Editing an antibody Fv against a luciferase-like domain-containing protein

The target is a luciferase-like domain-containing protein from Actinomycetes: MFVFRGHWAHAHDVEQDHFMALAAMYVEAEPRYRQVAWLRDWQAFWLDATGAQGNGCSDLRADEYLLDDARVAEFRAFLRDYEAWCTAVGPALDLAVGIGPDKLVAFTRKVDAVLVGDTSHPAVNASTP

Starting Fv, numbered sequentially along each chain (H: heavy, L: light; target residues have no prefix): VH: QVQLQESGPGLVKPSETLSLTCTVSGFSISTYNLHWVRQAPGKGLEWLGVIRENGSTYYNTPFTSRLTISVDTSKNQFSLKLSSVTAADTAVYYCARLEVFIVDHWGQGTLVTVSS VL: EIVLTQSPDFQSVTPKEKVTITCRASQSIWNFLHWYQQKPDQSPKLLIKHAKHLMSGIPSRFSGSGSGTDFTLTINSLEAEDAATYYCQQVMGVRLTFGQGTKLEIK

Structure prediction before any mutation:
Amino acid sequence: MFVFRGHWAHAHDVEQDHFMALAAMYVEAEPRYRQVAWLRDWQAFWLDATGAQGNGCSDLRADEYLLDDARVAEFRAFLRDYEAWCTAVGPALDLAVGIGPDKLVAFTRKVDAVLVGDTSHPAVNASTP
Amino acid sequence: QVQLQESGPGLVKPSETLSLTCTVSGFSISTYNLHWVRQAPGKGLEWLGVIRENGSTYYNTPFTSRLTISVDTSKNQFSLKLSSVTAADTAVYYCARLEVFIVDHWGQGTLVTVSS
Amino acid sequence: EIVLTQSPDFQSVTPKEKVTITCRASQSIWNFLHWYQQKPDQSPKLLIKHAKHLMSGIPSRFSGSGSGTDFTLTINSLEAEDAATYYCQQVMGVRLTFGQGTKLEIK
Repeated sequence: MFVFRGHWAHAHDVEQDHFMALAAMYVEAEPRYRQVAWLRDWQAFWLDATGAQGNGCSDLRADEYLLDDARVAEFRAFLRDYEAWCTAVGPALDLAVGIGPDKLVAFTRKVDAVLVGDTSHPAVNASTP
Repeated sequence: QVQLQESGPGLVKPSETLSLTCTVSGFSISTYNLHWVRQAPGKGLEWLGVIRENGSTYYNTPFTSRLTISVDTSKNQFSLKLSSVTAADTAVYYCARLEVFIVDHWGQGTLVTVSS
Repeated sequence: EIVLTQSPDFQSVTPKEKVTITCRASQSIWNFLHWYQQKPDQSPKLLIKHAKHLMSGIPSRFSGSGSGTDFTLTINSLEAEDAATYYCQQVMGVRLTFGQGTKLEIK
């Protein structure tokens, strides 16, 4: 499950593991993002959580890292650049991880929709008290 | 619980075809990339090839003419066939599951001896 | 093709000593380098993922470091049960690549 500011979407553990591993790789590959300290802190969490025996991280902890709207805006830009990168390297990544670029893009779009509370996205839900 | 188990003949004659099956449980075979890796006695790990969730196969260059990997999704099994074997093909054969750049589960391995 | 080169091939060590094993990649693999332990007649066992992250249940005397092309596995205060062969592994694209292995024996 991906949760942020009272919105959430279902996410299979495999989808989250793929995102965390590949997003962590992209942070290392891209000079713009390699220098962003709070994103490096989040990347460290992604690397610790990915591929673990039953570590099955069900929460990317977005509320712990996306502490203000400036970070949210920067992370949304990161997701766009990450999506383009996944499309460009998709065939190789598909072979390595068993997931195609379309599934990676669909997951990032679901994450982005939760970040902005877009309940028009079919996978996004709101928690109501 | 995730399990992988190799099965097949332990002895194969030179020039014949080595045939092994990996039976998996605890996950759907169509969700992961599944690999064959072998280890000759006293030697290192050697990658043979992979079958993807969509049925596409890729083989290590020395084996492209001799190796076939296939899947039977109804039995949750995937198989290895290596033709025209020689004594150099004597090894422990492992099936392995790739979880996001990492082999997270291995079969127990099966020794195949190529001998007259 | 990315080649992983381990050093040393073999090392005989005294218990409680520090052991260092290196793995060098022929090109950058960032932090996607993983370490496995294989005891005689057993399947490989994952120790460390993503260069430095210990798997659950692995003793804290094991640690990993490095990024890019140069990686190190360290065993602080070797135990008798650590006698095994150690492999580094990566996959980028289709090819699953292993180092040639480092065999540790107890003196």

All structures and binding effects here are model predictions, so experiments might show something different.

Design 1. L:Lys49Gly and L:Val94Tyr replace a framework lysine that hydrogen-bonds to the Thr50 backbone and a CDR-L3 valine that rests on Leu95. The pair ranks lower than the start, which remains the current lead. No reliable pose emerges, and neither edit can be blamed alone.

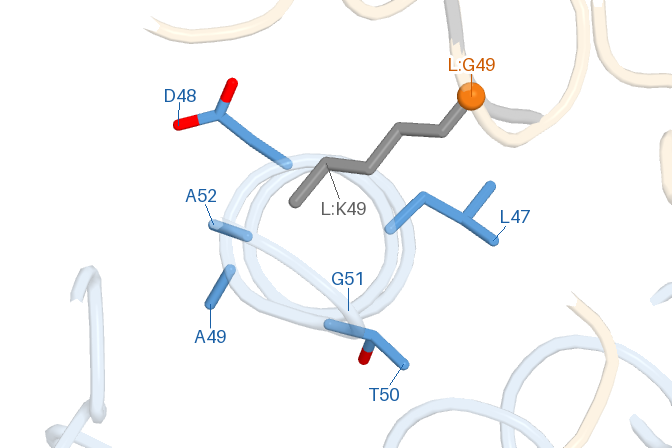
L:Lys49Gly laid onto the earlier pose beside Leu47 to Ala52, with the old side chain gray, the new one orange and target residues blue. Only one of the repeated predictions is pictured each time, with dashes for its possible hydrogen bonds; the text goes by what most predictions agree on, which may be fewer bonds.

Design 2. H:Leu98Arg changes a CDR-H3 leucine that only grazes Ala96. Predicted affinity increases, making this the current lead. The arginine hydrogen-bonds to the Ala96 backbone, so its reach and donor groups probably help. Elsewhere, L:His50 gains a bond to the Leu47 backbone and contact with Thr50, while H:Phe101 leaves Leu93 and Ala96.

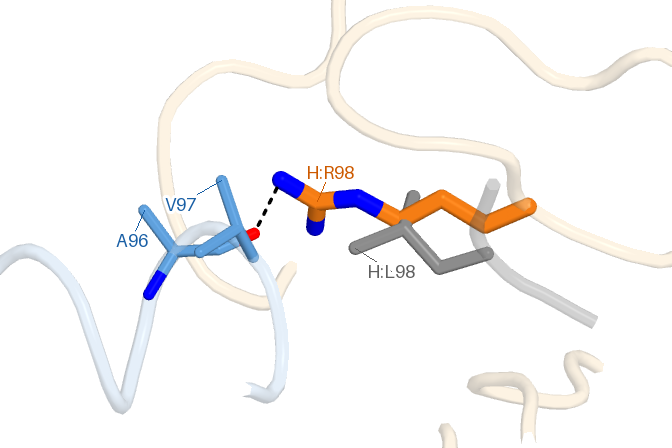
H:Leu98Arg beside Ala96 and Val97.

Design 3. L:Phe32Leu removes a CDR-L1 ring that lies against Met25 and Leu47. This design ranks far worse than the current lead. It has no dependable pose, so contacts cannot explain why another hydrophobic residue costs so much.

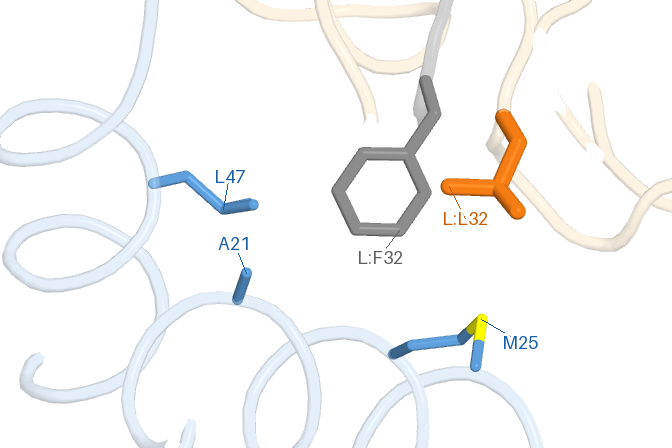
L:Phe32Leu with Ala21, Met25 and Leu47.

Design 4. H:Glu53Asn replaces a CDR-H2 glutamate that touches Gly98 and sits near the negatively charged Asp94. The design ranks higher and becomes the current lead. The asparagine only brushes Val97 and Gly98, while H:Asn33 gains hydrogen bonds to the Ala96 and Val97 backbone and H:Phe101 loses Val97. Relief of charge repulsion is the likely benefit.

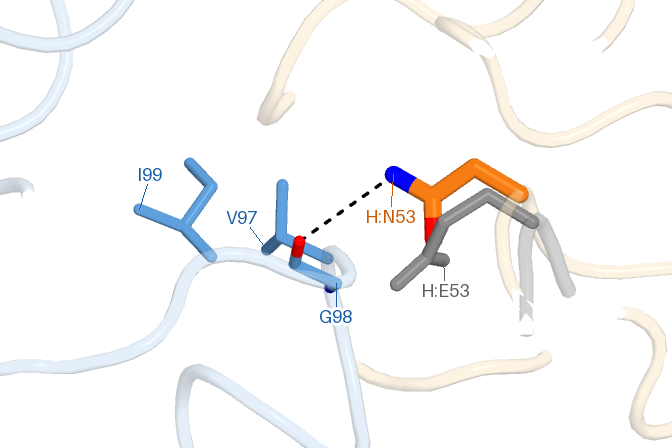
H:Glu53Asn beside Val97, Gly98 and Ile99.

Design 5. L:Gly93Phe adds a ring in CDR-L3, where glycine makes faint contact with Ala96. Predicted affinity decreases sharply from the current lead's. The complex cannot be placed with confidence; perhaps the ring has no room, or the loop needs glycine's flexibility.

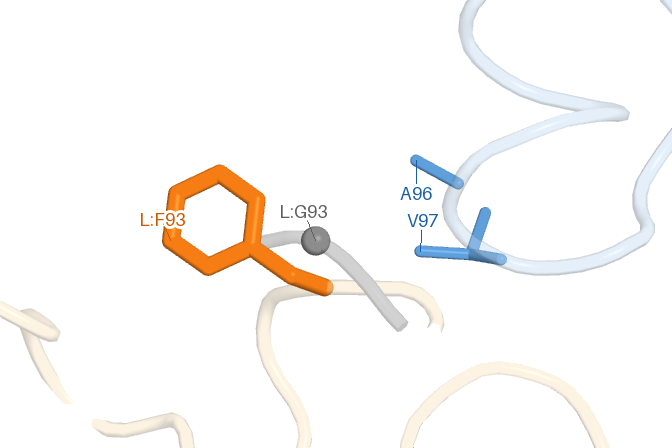
L:Gly93Phe near Ala96 and Val97.

Design 6. H:His105Tyr changes a CDR-H3 histidine that skims Gln53 and Gly54. The result ranks lower than the current lead. Yet the tyrosine sits against both residues and hydrogen-bonds to the backbone of Ala52 and Gly54, and H:Arg98 gains contact with Val97. These added contacts do not explain the decline.

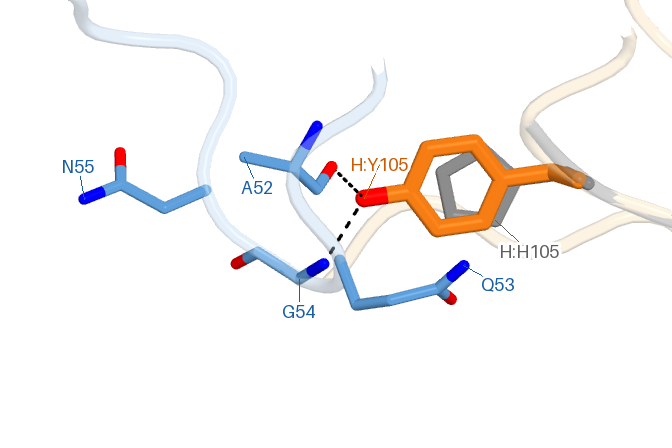
H:His105Tyr with Ala52, Gln53, Gly54 and Asn55.

Design 7. L:Phe32Val shrinks the residue covering Met25 and Leu47. Predicted affinity is essentially unchanged, and the current lead keeps phenylalanine. Valine finds no stable contact. H:Asn33, H:Glu99 and L:His50 lose bonds to the target backbone, while L:Lys49 gains one at Leu47. The ring appears dispensable, though why valine is tolerated and leucine is not remains unclear.

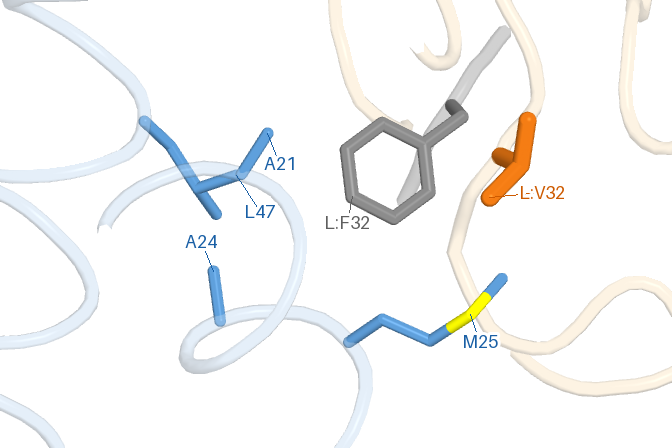
L:Phe32Val with Ala21, Ala24, Met25 and Leu47.

Design 8. H:Arg52Phe replaces a CDR-H2 arginine that hydrogen-bonds to the backbone of Asp94 and Leu95 and leans on Leu95. Against the current lead, it ranks far lower. No trustworthy pose results, plausibly because a bulky ring with no donor group is a poor partner for exposed backbone.

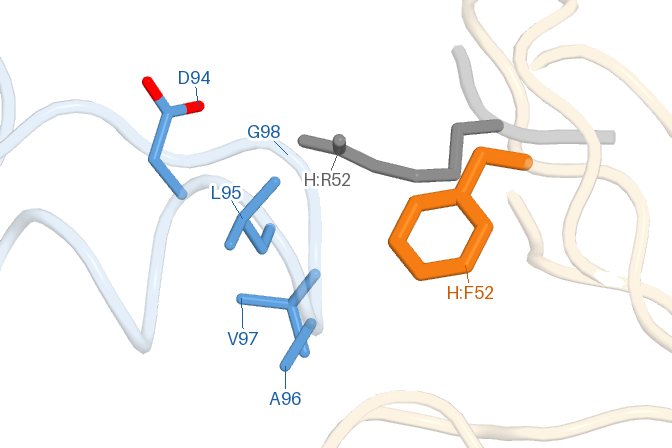
H:Arg52Phe beside Asp94 to Gly98.

Design 9. H:Arg52Asn changes that same backbone-binding arginine, and L:Asn31Ser shortens a CDR-L1 residue touching Glu28 and Leu47. The pair ranks better, and both edits enter the current lead. H:Asn52 keeps the Leu95 backbone bond, L:Ser31 forms hydrogen bonds with Glu28, including through backbone, and H:Asn53 settles against Gly98. Compact polar residues seem to suit these sites, but either edit could account for the gain.

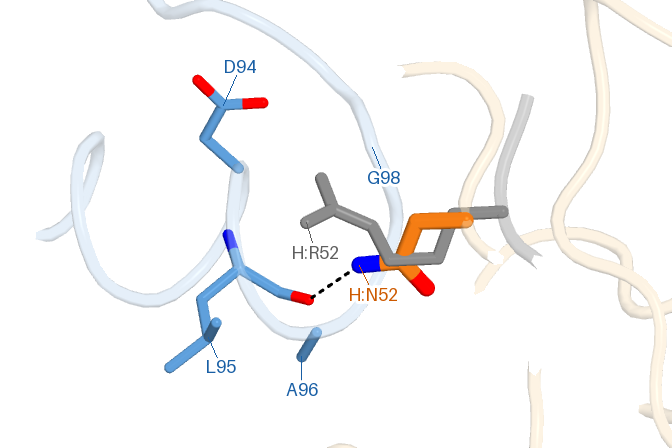
H:Arg52Asn with Asp94, Leu95, Ala96 and Gly98.

Design 10. L:Lys49Asp reverses the charge of a lysine that now rests on Asp48 and bonds to the backbone of Asp48 and Thr50. Relative to the current lead, predicted affinity decreases steeply. The pose is uncertain, but aspartate cannot donate those bonds and may repel Asp48. The decline in Design 1, which also lacks this lysine, fits that reading.

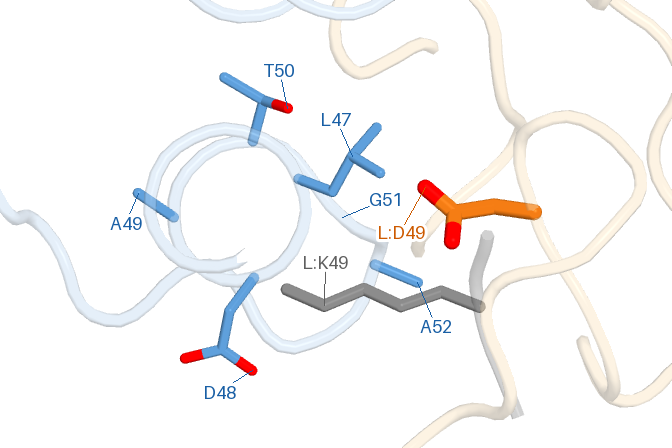
L:Lys49Asp beside Leu47 to Ala52.

Design 11. H:Arg98Phe and L:His50Tyr come together. The arginine bonds to the Ala96 backbone and touches Val97; the CDR-L2 histidine bonds to the Leu47 backbone and touches Leu47 and Thr50. The design ranks worse than the current lead. H:Phe98 merely grazes Ala96, and L:Tyr50 keeps only its packing against Leu47. L:Ser31 also loses its Glu28 bonds, and L:Phe32 loses Leu47. Lost hydrogen bonding probably matters, though the edits' effects cannot be separated.

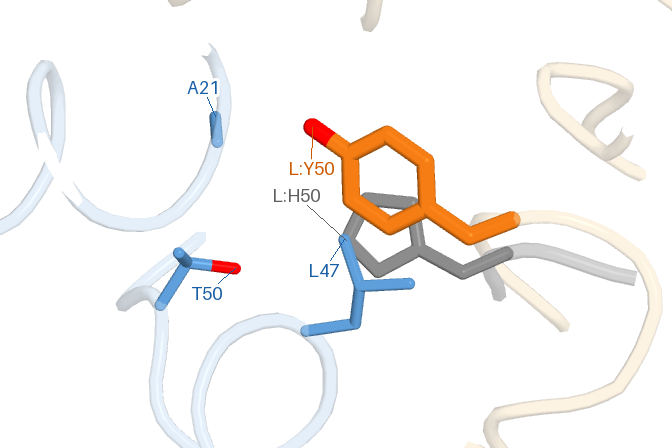
L:His50Tyr with Ala21, Leu47 and Thr50.

Design 12. L:Trp30Phe trims a CDR-L1 aromatic residue lying across Met25, Glu28 and Ala29. Predicted affinity increases, and the edit joins the current lead. Phenylalanine touches the same residues, so the contacts offer no explanation; the smaller ring may simply fit this helix surface more easily.

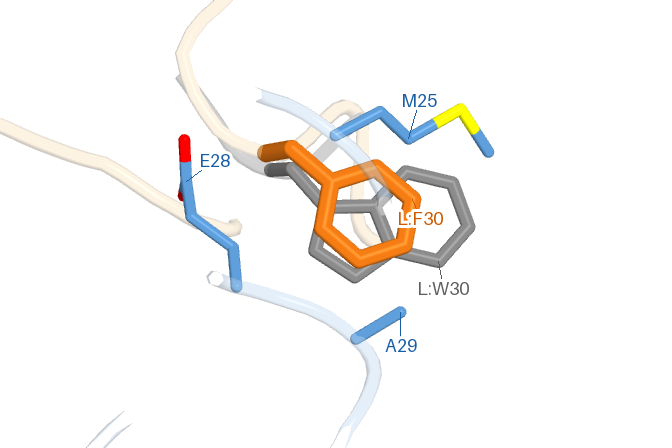
L:Trp30Phe beside Met25, Glu28 and Ala29.

Design 13. H:Val103Tyr enlarges a CDR-H3 valine that just reaches Ala52, while L:Met92Leu replaces a CDR-L3 methionine nestled against Met25. Together they rank far worse than the current lead. Without a reliable pose, crowding by tyrosine and a poor fit of branched leucine are both only possibilities.

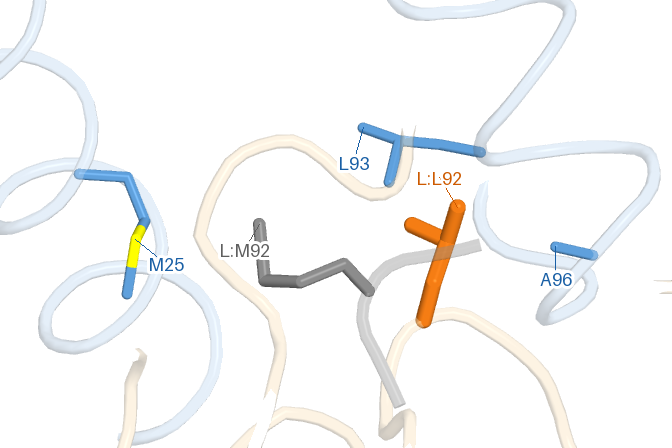
L:Met92Leu with Met25, Leu93 and Ala96.

Design 14. H:Arg98Gln swaps out the arginine that contacts Ala96 and bonds to its backbone. The design ranks lower than the current lead. Glutamine keeps the bond but not the packing, and H:Val100 trades Leu22 and Val97 for Asp17. The bond alone seems insufficient, so arginine's length or charge probably contributes.

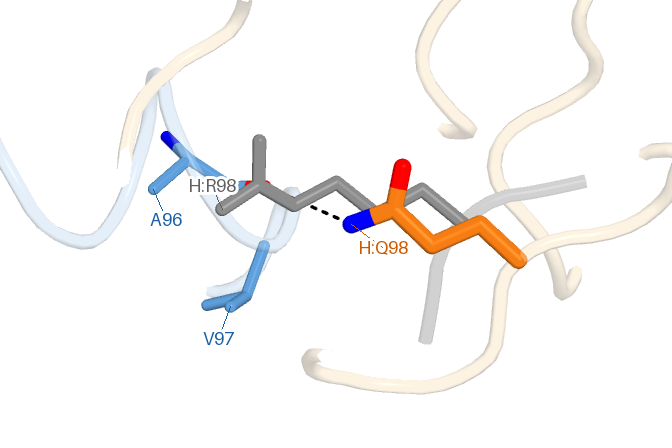
H:Arg98Gln near Ala96 and Val97.

Design 15. L:His50Ser shortens the histidine that touches Leu47 and Thr50 and bonds to the Leu47 backbone. Predicted affinity decreases, and the current lead stands. Serine keeps only contact with Leu47, while H:Tyr58 loses Leu95, H:Val100 loses Leu22 and H:Asp104 loses Ala52. Histidine's shape may let it bond and pack at once, which neither serine nor tyrosine does here.

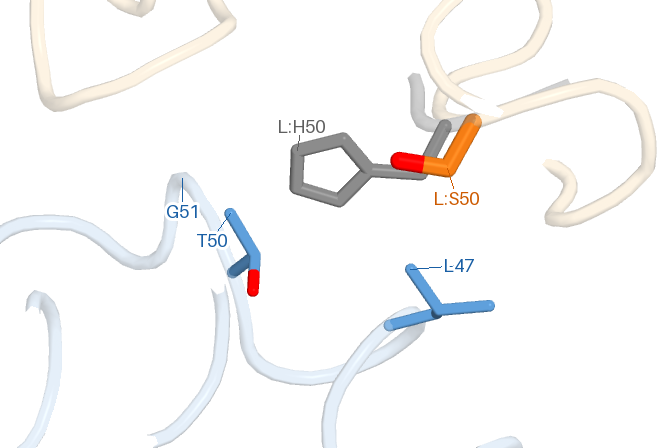
L:His50Ser with Leu47, Thr50 and Gly51.

The best overall is Design 12, which carries H:Arg52Asn, H:Glu53Asn, H:Leu98Arg, L:Trp30Phe and L:Asn31Ser. It ranks far higher than the start, and its interface is predicted with confidence.

Final sequence: VH: QVQLQESGPGLVKPSETLSLTCTVSGFSISTYNLHWVRQAPGKGLEWLGVINNNGSTYYNTPFTSRLTISVDTSKNQFSLKLSSVTAADTAVYYCARREVFIVDHWGQGTLVTVSS VL: EIVLTQSPDFQSVTPKEKVTITCRASQSIFSFLHWYQQKPDQSPKLLIKHAKHLMSGIPSRFSGSGSGTDFTLTINSLEAEDAATYYCQQVMGVRLTFGQGTKLEIK

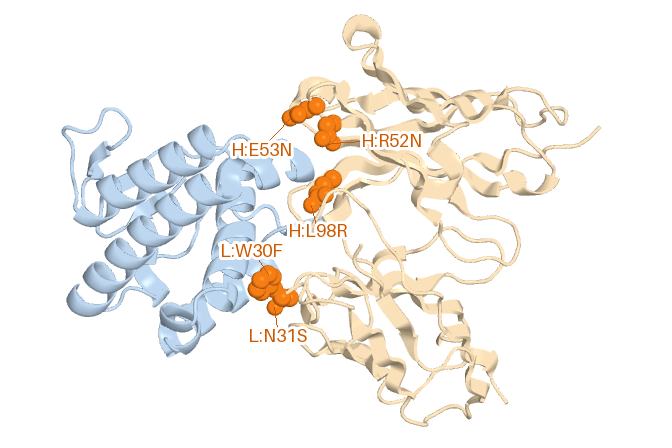
The final complex, with the target pale blue, the binder pale orange and side chains that differ from the start as orange spheres.

Against this target, the predictions favor hydrogen-bond donors facing two stretches of backbone. Along Leu95 to Gly98, these are a long arginine at H:98 and neutral asparagines at H:33, H:52 and H:53. Along Leu47 to Thr50, they are lysine at L:49 and histidine at L:50.

The helix spanning Ala21 to Ala29 takes mostly hydrophobic partners in the model: H:Val100, H:Phe101, L:Met92, L:Phe32 (where valine does about as well) and L:Phe30 (preferred to tryptophan). A small polar serine at L:31 pairs with Glu28.

The predictions disfavor acidic residues near Asp48 or Asp94, phenylalanine at H:52 or L:93, leucine at L:32 and, despite its extra contacts, tyrosine at H:105.